Designing a minibinder for an ABM domain-containing protein

An isoleucine on a beta strand offers a hydrophobic foothold in the middle of this site, with charged side chains toward either end. The target is an ABM domain-containing protein from Sphingomonadales, possibly a single domain of it.

Target sequence: MTDFEPNLFVTFAINRWVSMDEAQRTFEEFHQRLDRKLLGRSYFERAGDRTVYIAAIEKPDTNIHIHALFRMTAEQAAGFGDIAPGIWTKLVAAGNLDIQAVRHTEGAARYVTKALRPETSDRLLIPPHMETTTKIAA

Starting minibinder, 84 residues: MKLLRRSIDEDGNKVVEYEVDGFTLRVVERDGEFLLTLTYNGPDEDFKVLASGPISEITHEEAIEIIVDFGEVALRKRLEERNQ

Predicted starting complex, target first:
Amino acid sequence: MTDFEPNLFVTFAINRWVSMDEAQRTFEEFHQRLDRKLLGRSYFERAGDRTVYIAAIEKPDTNIHIHALFRMTAEQAAGFGDIAPGIWTKLVAAGNLDIQAVRHTEGAARYVTKALRPETSDRLLIPPHMETTTKIAA
Amino acid sequence: MKLLRRSIDEDGNKVVEYEVDGFTLRVVERDGEFLLTLTYNGPDEDFKVLASGPISEITHEEAIEIIVDFGEVALRKRLEERNQ
Repeated sequence: MTDFEPNLFVTFAINRWVSMDEAQRTFEEFHQRLDRKLLGRSYFERAGDRTVYIAAIEKPDTNIHIHALFRMTAEQAAGFGDIAPGIWTKLVAAGNLDIQAVRHTEGAARYVTKALRPETSDRLLIPPHMETTTKIAA
Repeated sequence: MKLLRRSIDEDGNKVVEYEVDGFTLRVVERDGEFLLTLTYNGPDEDFKVLASGPISEITHEEAIEIIVDFGEVALRKRLEERNQ
């Protein structure tokens, strides 16, 4: 049974100038490769099993960051840190990820709304209670 | 919410565009999922919201409500930072 609530908050850094459209295309390619890795080559026939996201792309100054909440199974979330950085680095050689687990301290609807508000510094979607971080060096 | 356009893109995907509260919302149906892009129509084009969802698990209306609610909050925060 798949959870309806996001489990991971991930910040994607590109670390070079790209357009908003290019950042969007790159993120969408990341999501496709992630799901293929998690579900196999037939991921497109298993749309109900694909990971779900909501993400904000922002370009403060000239450095684009993507702040994404993902929903996936607990098993997929546990393996995400082993899979995702390699995918991102192949798409964005200078890029990196910051991966945080999302804790279930509130009701689903209220938690998603609160987690999606940019209440922290310049990094959108990082709630104060998300202190567990897995950082993967490329 | 105002329907702007229905179309088929070059890959054969269904595309629907709406105007919502100063945003343009683009909905693409591809491979059994909705792909949504929310773009602010104002002068600051350095901001987008993206969302995905499987057609079988979430209704079109639910997905639109979520992304628009998120977009309004994120936009308000961005405008407040710019006006500091």

All structures and binding effects here are computed rather than measured, reflecting a prediction model's judgment of the interface.

The binder's strand 5 pairs with the target strand that carries this isoleucine, Ile54, while binder strand 4 and helix 1 add side-chain contacts. Each design is built from and compared with the working design, the best so far. Residues belong to the binder unless marked as the target's.

Design 1. Q: What follows from Lys48 to Glu and Val49 to Ile in strand 5, with Phe70 to Leu in helix 1? A: The design comes out far behind in the prediction, with no reliable placement on the target. Lys48 forms a salt bridge with target Asp21, so a glutamate there may be repelled. The other substitutions could also disturb packing against target Ile54.

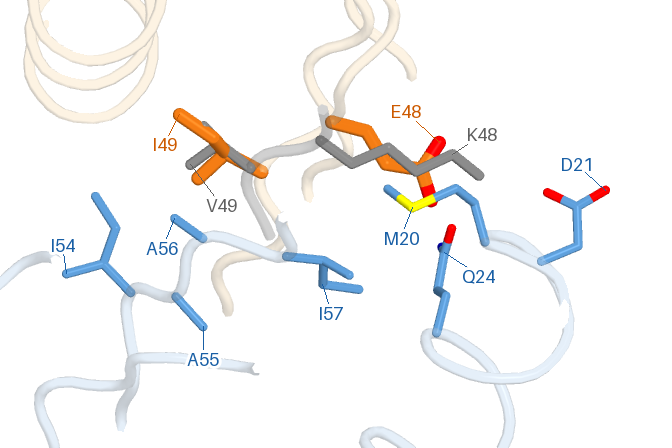
Lys48 to Glu and Val49 to Ile, overlaid on the earlier pose near target Asp21 and Ile54, with old side chains gray, new ones orange and target residues blue. Each close-up shows one of several predicted models, with close polar atoms joined by dashes; some don't hold up in repeat predictions, and the text doesn't count them.

Design 2. Q: How do Thr37 to Tyr in strand 4 and Leu50 to Ile in strand 5 fare? A: Binding is predicted to be much weaker. Tyr37 trades threonine's hydrogen bond with target Gln24 for one with target Glu28, while Ile50 keeps leucine's contacts. The binder shifts and Lys48 leaves target Met20, suggesting that the new shapes fit at their neighbors' expense.

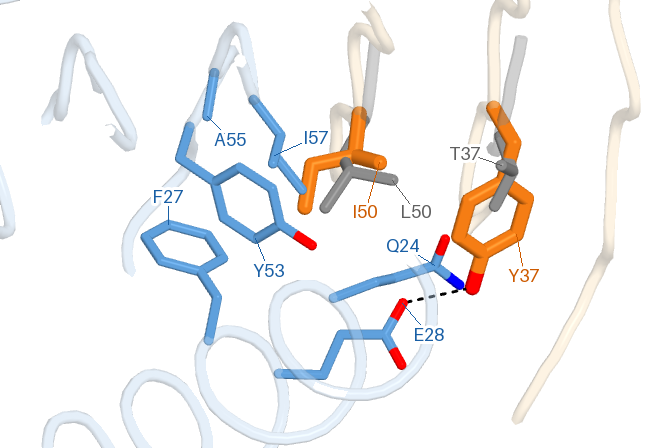
Thr37 to Tyr and Leu50 to Ile near target Gln24, Phe27 and Glu28.

Design 3. Q: What about Phe47 to Tyr and Pro54 to Thr, both in strand 5? A: They are predicted to destabilize the complex greatly, leaving its arrangement uncertain. Phe47 ordinarily rests against target Glu58, and Pro54 against target Gly48. Either the added ring hydroxyl or the loss of proline's rigidity could be responsible.

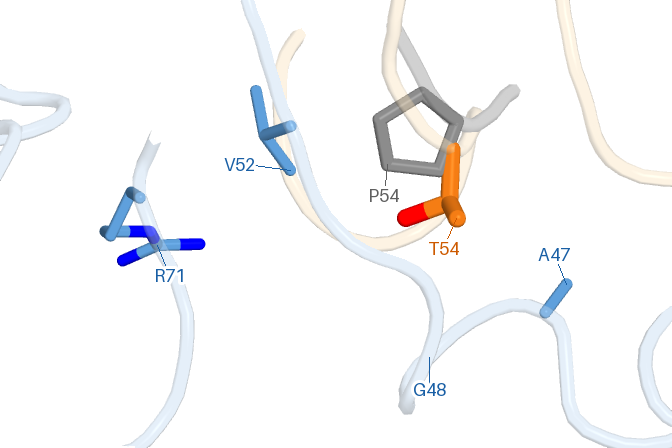
Pro54 to Thr near target Gly48 and Val52.

Design 4. Q: What is the effect of Val49 to Ala with Val73 to Glu in helix 1? A: The pair falls far behind in the prediction. Glu73 gains a salt bridge to target Arg117, but Ala49 loses valine's packing against target Ile54 and the binder moves. The new charge pair apparently cannot make up for this.

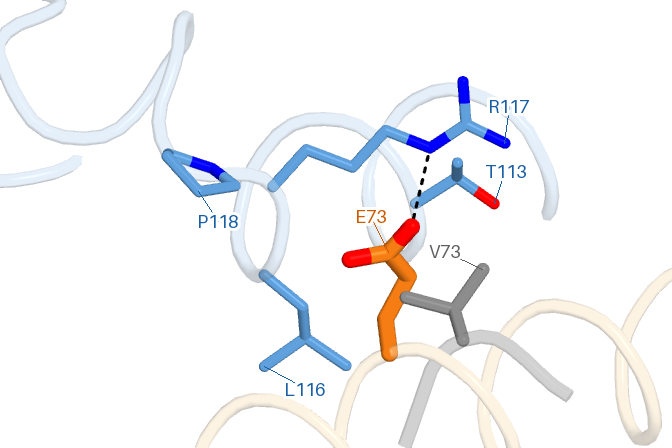
Val73 to Glu near target Arg117 and Pro118.

Design 5. Q: What happens with Leu35 to Met in strand 4 and Lys48 to Met? A: The design is predicted to bind far more weakly, and its position is unresolved. Leu35 only grazes target Tyr53, so the likelier cause is Met48, which cannot reproduce lysine's polar bonds to target Asp21 and Gln24.

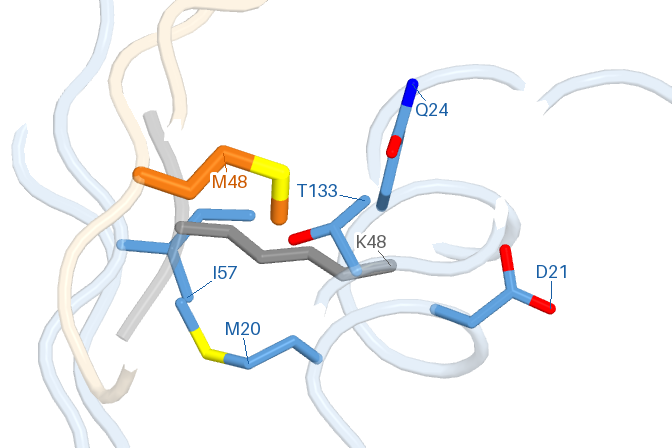
Lys48 to Met near target Met20, Asp21 and Gln24.

Design 6. Q: How does strand 5 respond to Val49 to Thr, Ala51 to Tyr and Ser52 to Asp? A: The prediction puts this design far behind, without a trustworthy bound structure. Val49 and Ala51 normally lie against target Ile54, and Ser52 hydrogen-bonds to the backbone of target Tyr53. Added polarity, bulk or charge could each upset this close pairing.

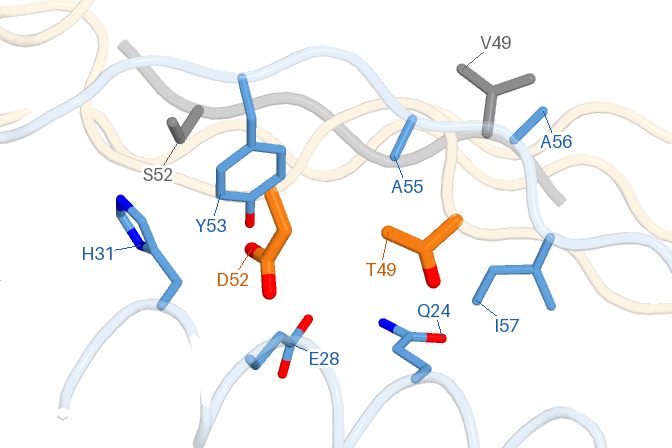
Ser52 to Asp and Val49 to Thr, overlaid on the earlier pose near target Tyr53 and Ala55.

Design 7. Q: What if Ser52 to Asp comes with Lys77 to Met in helix 1? A: Strong destabilization is predicted, and no clear binding mode emerges. Lys77 has no lasting target contact, which points toward Asp52. A carboxylate probably suits the backbone of target Tyr53 poorly, since it cannot donate a hydrogen bond as serine can.

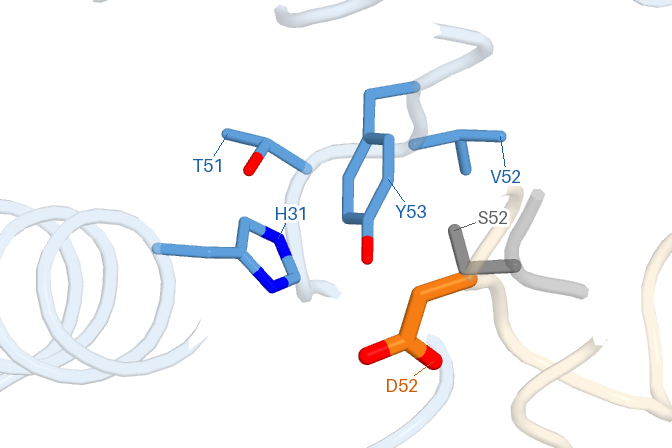
Ser52 to Asp near target His31 and Tyr53.

Design 8. Q: What do Leu50 to Arg and Pro54 to Leu do? A: They leave the design far behind in the prediction, with its docking in doubt. Leu50 nestles among target Gln24, Phe27 and Ile57, a largely nonpolar setting likely to resist a charge. Losing Pro54 may add to the cost.

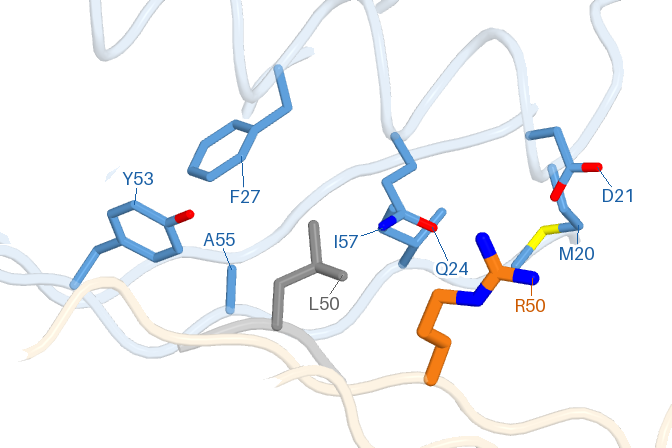
Leu50 to Arg, overlaid on the earlier pose near target Phe27 and Ile57.

Design 9. Q: How does Phe47 to Tyr combine with Phe70 to Lys? A: Predicted binding is much weaker, and the binder cannot be placed with confidence. Lysine brings a charge to where Phe70 meets target Ile54, Leu116 and Leu125. However, Tyr47 also appears in design 3, so either substitution may be responsible.

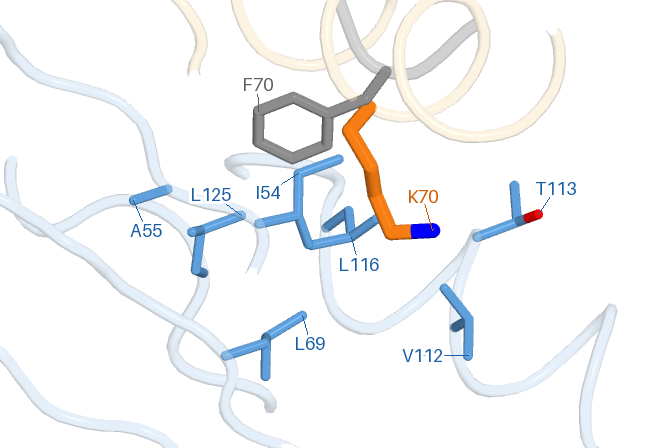
Phe70 to Lys, overlaid on the earlier pose near target Ile54, Leu116 and Leu125.

Design 10. Q: What results from Phe47 to Tyr, Val49 to Ile and Leu50 to Lys? A: The complex is predicted to be far less stable, with no dependable geometry. As in design 8, a charge replaces the leucine beside target Phe27 and Ile57, although both accompanying substitutions also occur in earlier setbacks.

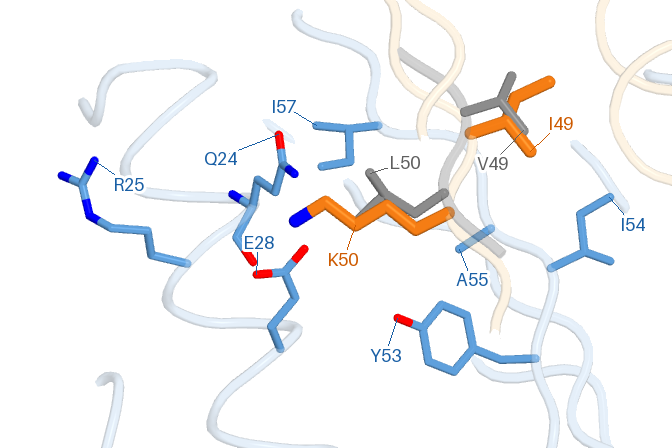
Leu50 to Lys and Val49 to Ile, overlaid on the earlier pose near target Ile54 and Ile57.

Design 11. Q: What about Asp46 to Tyr in strand 5 and Val73 to His? A: This comes out ahead in the prediction and becomes the working design. Position 46 gives up a backbone hydrogen bond with target Lys59 and lays its new ring against target Met20. His73 reaches target Leu125, whereas valine only brushes target Pro118. Either ring may help by covering nonpolar surface.

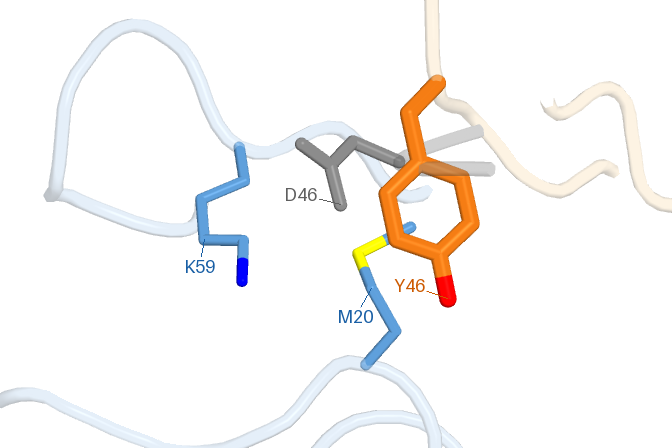
Asp46 to Tyr near target Met20 and Lys59.

Design 12. Q: How do Lys48 to Arg, Ile55 to Lys in a loop, and Lys77 to Ile fare? A: The design is predicted to bind more tightly, and all three carry forward. Arg48 keeps lysine's contacts with target Met20, Asp21, Gln24 and Ile57, while positions 55 and 77 have no steady partner. Arginine's broader charged group may fit better, but the contacts do not explain the gain.

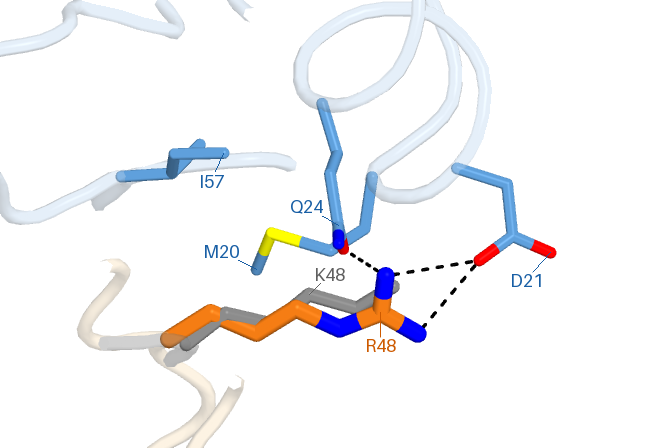
Lys48 to Arg near target Met20, Asp21 and Gln24.

Design 13. Q: What follows from Glu33 to Asp in strand 4 and Ala51 to Met? A: The prediction is about level, so neither is kept. The shorter acid still pairs with target Arg50, and methionine touches target Ile54 as alanine does. Both positions seem to allow some variation in length.

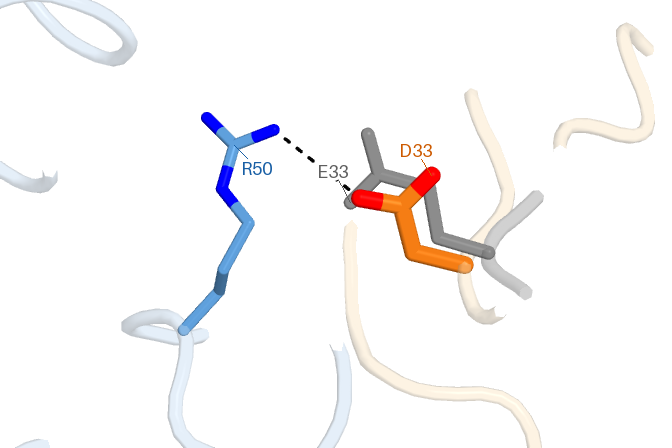
Glu33 to Asp near target Arg50.

Design 14. Q: What happens with Arg48 to Glu, Leu50 to Gln and the loop substitution Ser56 to Asn? A: They are predicted to destabilize the complex severely, and its structure becomes uncertain. An acid near target Asp21 and a polar amide near target Phe27 are both plausible causes. Ser56, which only skims target Gly48, probably matters less.

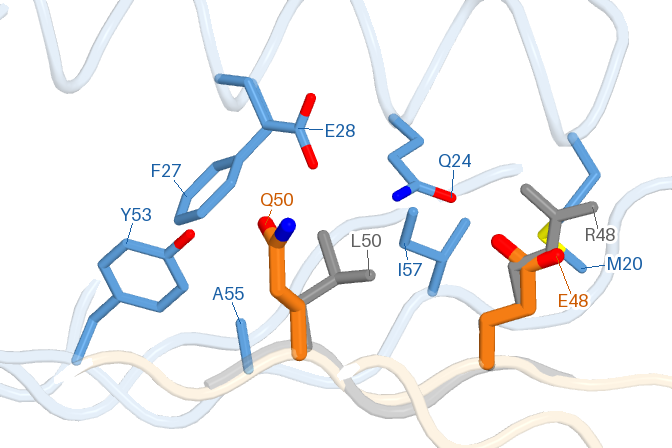
Leu50 to Gln and Arg48 to Glu, overlaid on the earlier pose near target Met20, Gln24 and Phe27.

Design 15. Q: What is the effect of Tyr46 to Asp and His73 to Thr? A: The design comes out behind in the prediction. Asp46 recovers the backbone bond to target Lys59 but loses tyrosine's packing against target Met20 and Pro60. Thr73 touches target Leu125, while His73 by now has no steady contact, so losing the tyrosine is the likelier cause.

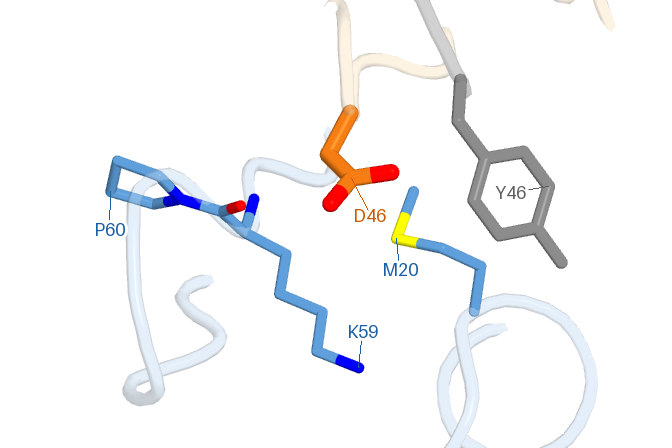
Tyr46 to Asp near target Met20, Lys59 and Pro60.

Design 16. Q: What do Gly32 to Ile in a loop, Glu33 to Tyr and Ile77 to Tyr do? A: Weaker binding is predicted. Ile32 and Tyr33 settle against target Ala47, and Tyr77 against target Arg117. The salt bridge from position 33 to target Arg50 disappears, along with a Ser52 hydrogen bond, and these losses may outweigh the added packing.

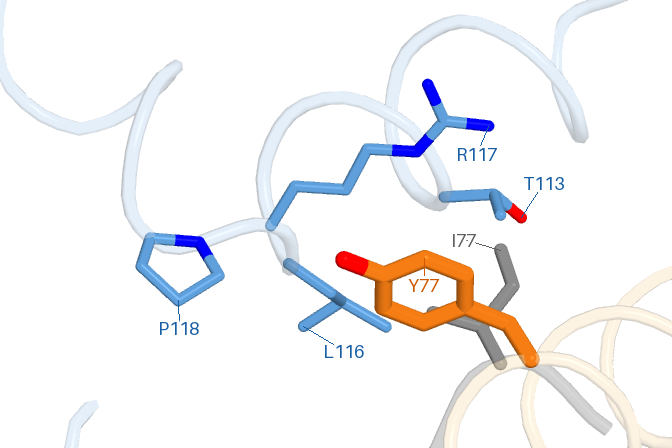
Ile77 to Tyr near target Arg117 and Pro118.

Design 17. Q: What results from Gly53 to Met in strand 5 and Arg78 to Lys in helix 1? A: The pair is predicted to stabilize the complex and joins the working design. Lys78 preserves the salt bridge to target Glu58, and Met53, like glycine, hardly reaches target Val52. A shift brings Pro54 against that valine but costs a Ser52 hydrogen bond, leaving the cause unclear.

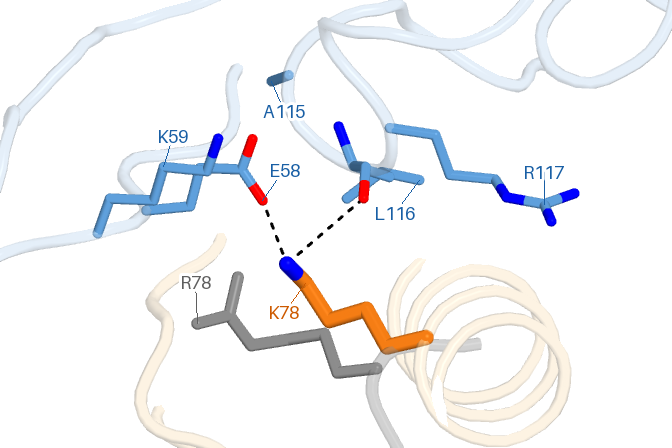
Arg78 to Lys near target Glu58 and Lys59.

Design 18. Q: How does helix 1 respond to Asp69 to Ala and Phe70 to Asp? A: Predicted binding is essentially unchanged, and the working design stays. Position 69 remains peripheral. Asp70 still touches target Ile54 but loses target Thr113, while Asp31 gains contact with target Phe44. An aromatic ring at 70 appears dispensable here, perhaps helped by removal of the neighboring acid.

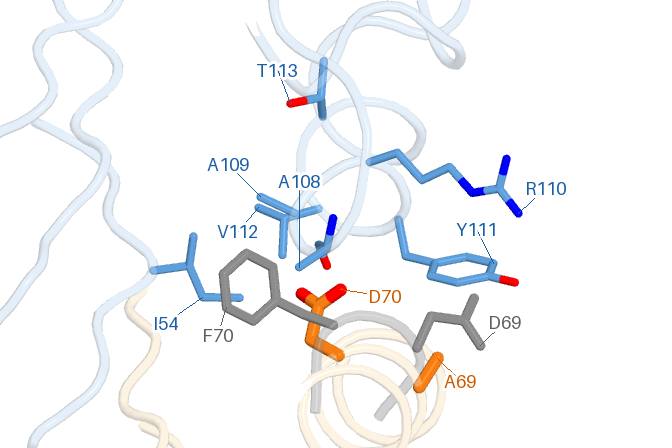
Phe70 to Asp and Asp69 to Ala near target Ile54, Tyr111 and Thr113.

Design 19. Q: What about Asp31 to Ser in a loop, with Phe70 to Tyr and Ala74 to Lys in helix 1? A: The prediction is roughly a tie, so none is retained. Ser31 loses aspartate's faint contacts, Tyr70 lies against target Ile54 and Leu125, and Lys74 adds a salt bridge to target Glu58. That acid already pairs with Lys78, which may limit the value of another partner.

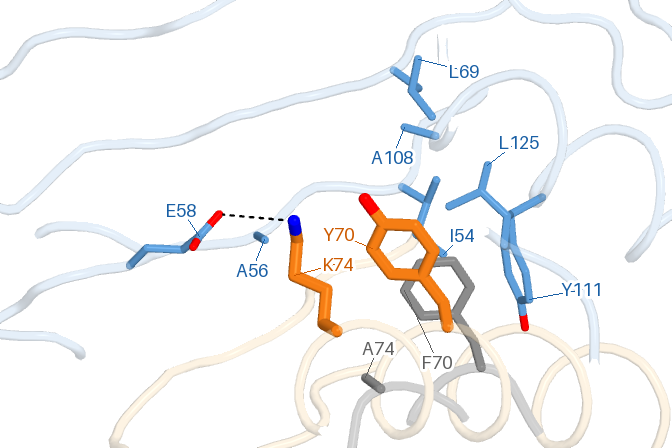
Phe70 to Tyr and Ala74 to Lys near target Ile54, Glu58 and Leu125.

Design 17 is the best overall and comes out far ahead of the start in the prediction. It carries Asp46 to Tyr, Lys48 to Arg, Gly53 to Met, Ile55 to Lys, Val73 to His, Lys77 to Ile and Arg78 to Lys.

Final sequence: MKLLRRSIDEDGNKVVEYEVDGFTLRVVERDGEFLLTLTYNGPDEYFRVLASMPKSEITHEEAIEIIVDFGEHALRIKLEERNQ

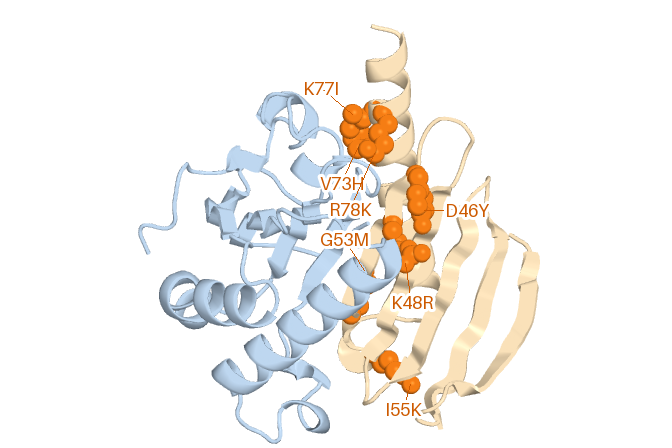
The final complex, with the target pale blue, the binder pale orange and side chains that differ from the start as orange spheres.

The predictions favor a binder whose strand 5 pairs with the backbone of target Tyr53, Ala55 and Ile57. Along that strand they favor an aromatic ring at 46 for target Met20 and Pro60, a positive charge at 48 for target Asp21, valine at 49 for target Ile54, leucine at 50 for target Phe27 and Ile57, and serine at 52. Around this core, acids at 33, 57 and 81 meet target Arg50, Arg71 and Arg117, and a base at 78 meets target Glu58. Positions 51 and 70 allow some latitude.

The predictions argue against removing the positive charge at 48, placing polar or charged residues at 50, introducing aspartate at 52, or replacing Phe47 with tyrosine. Designs that replace Pro54 also fall far behind. Because every design combines substitutions, each of these preferences is an inference, but together they favor preserving the central strand's fit over adding contacts at the edges.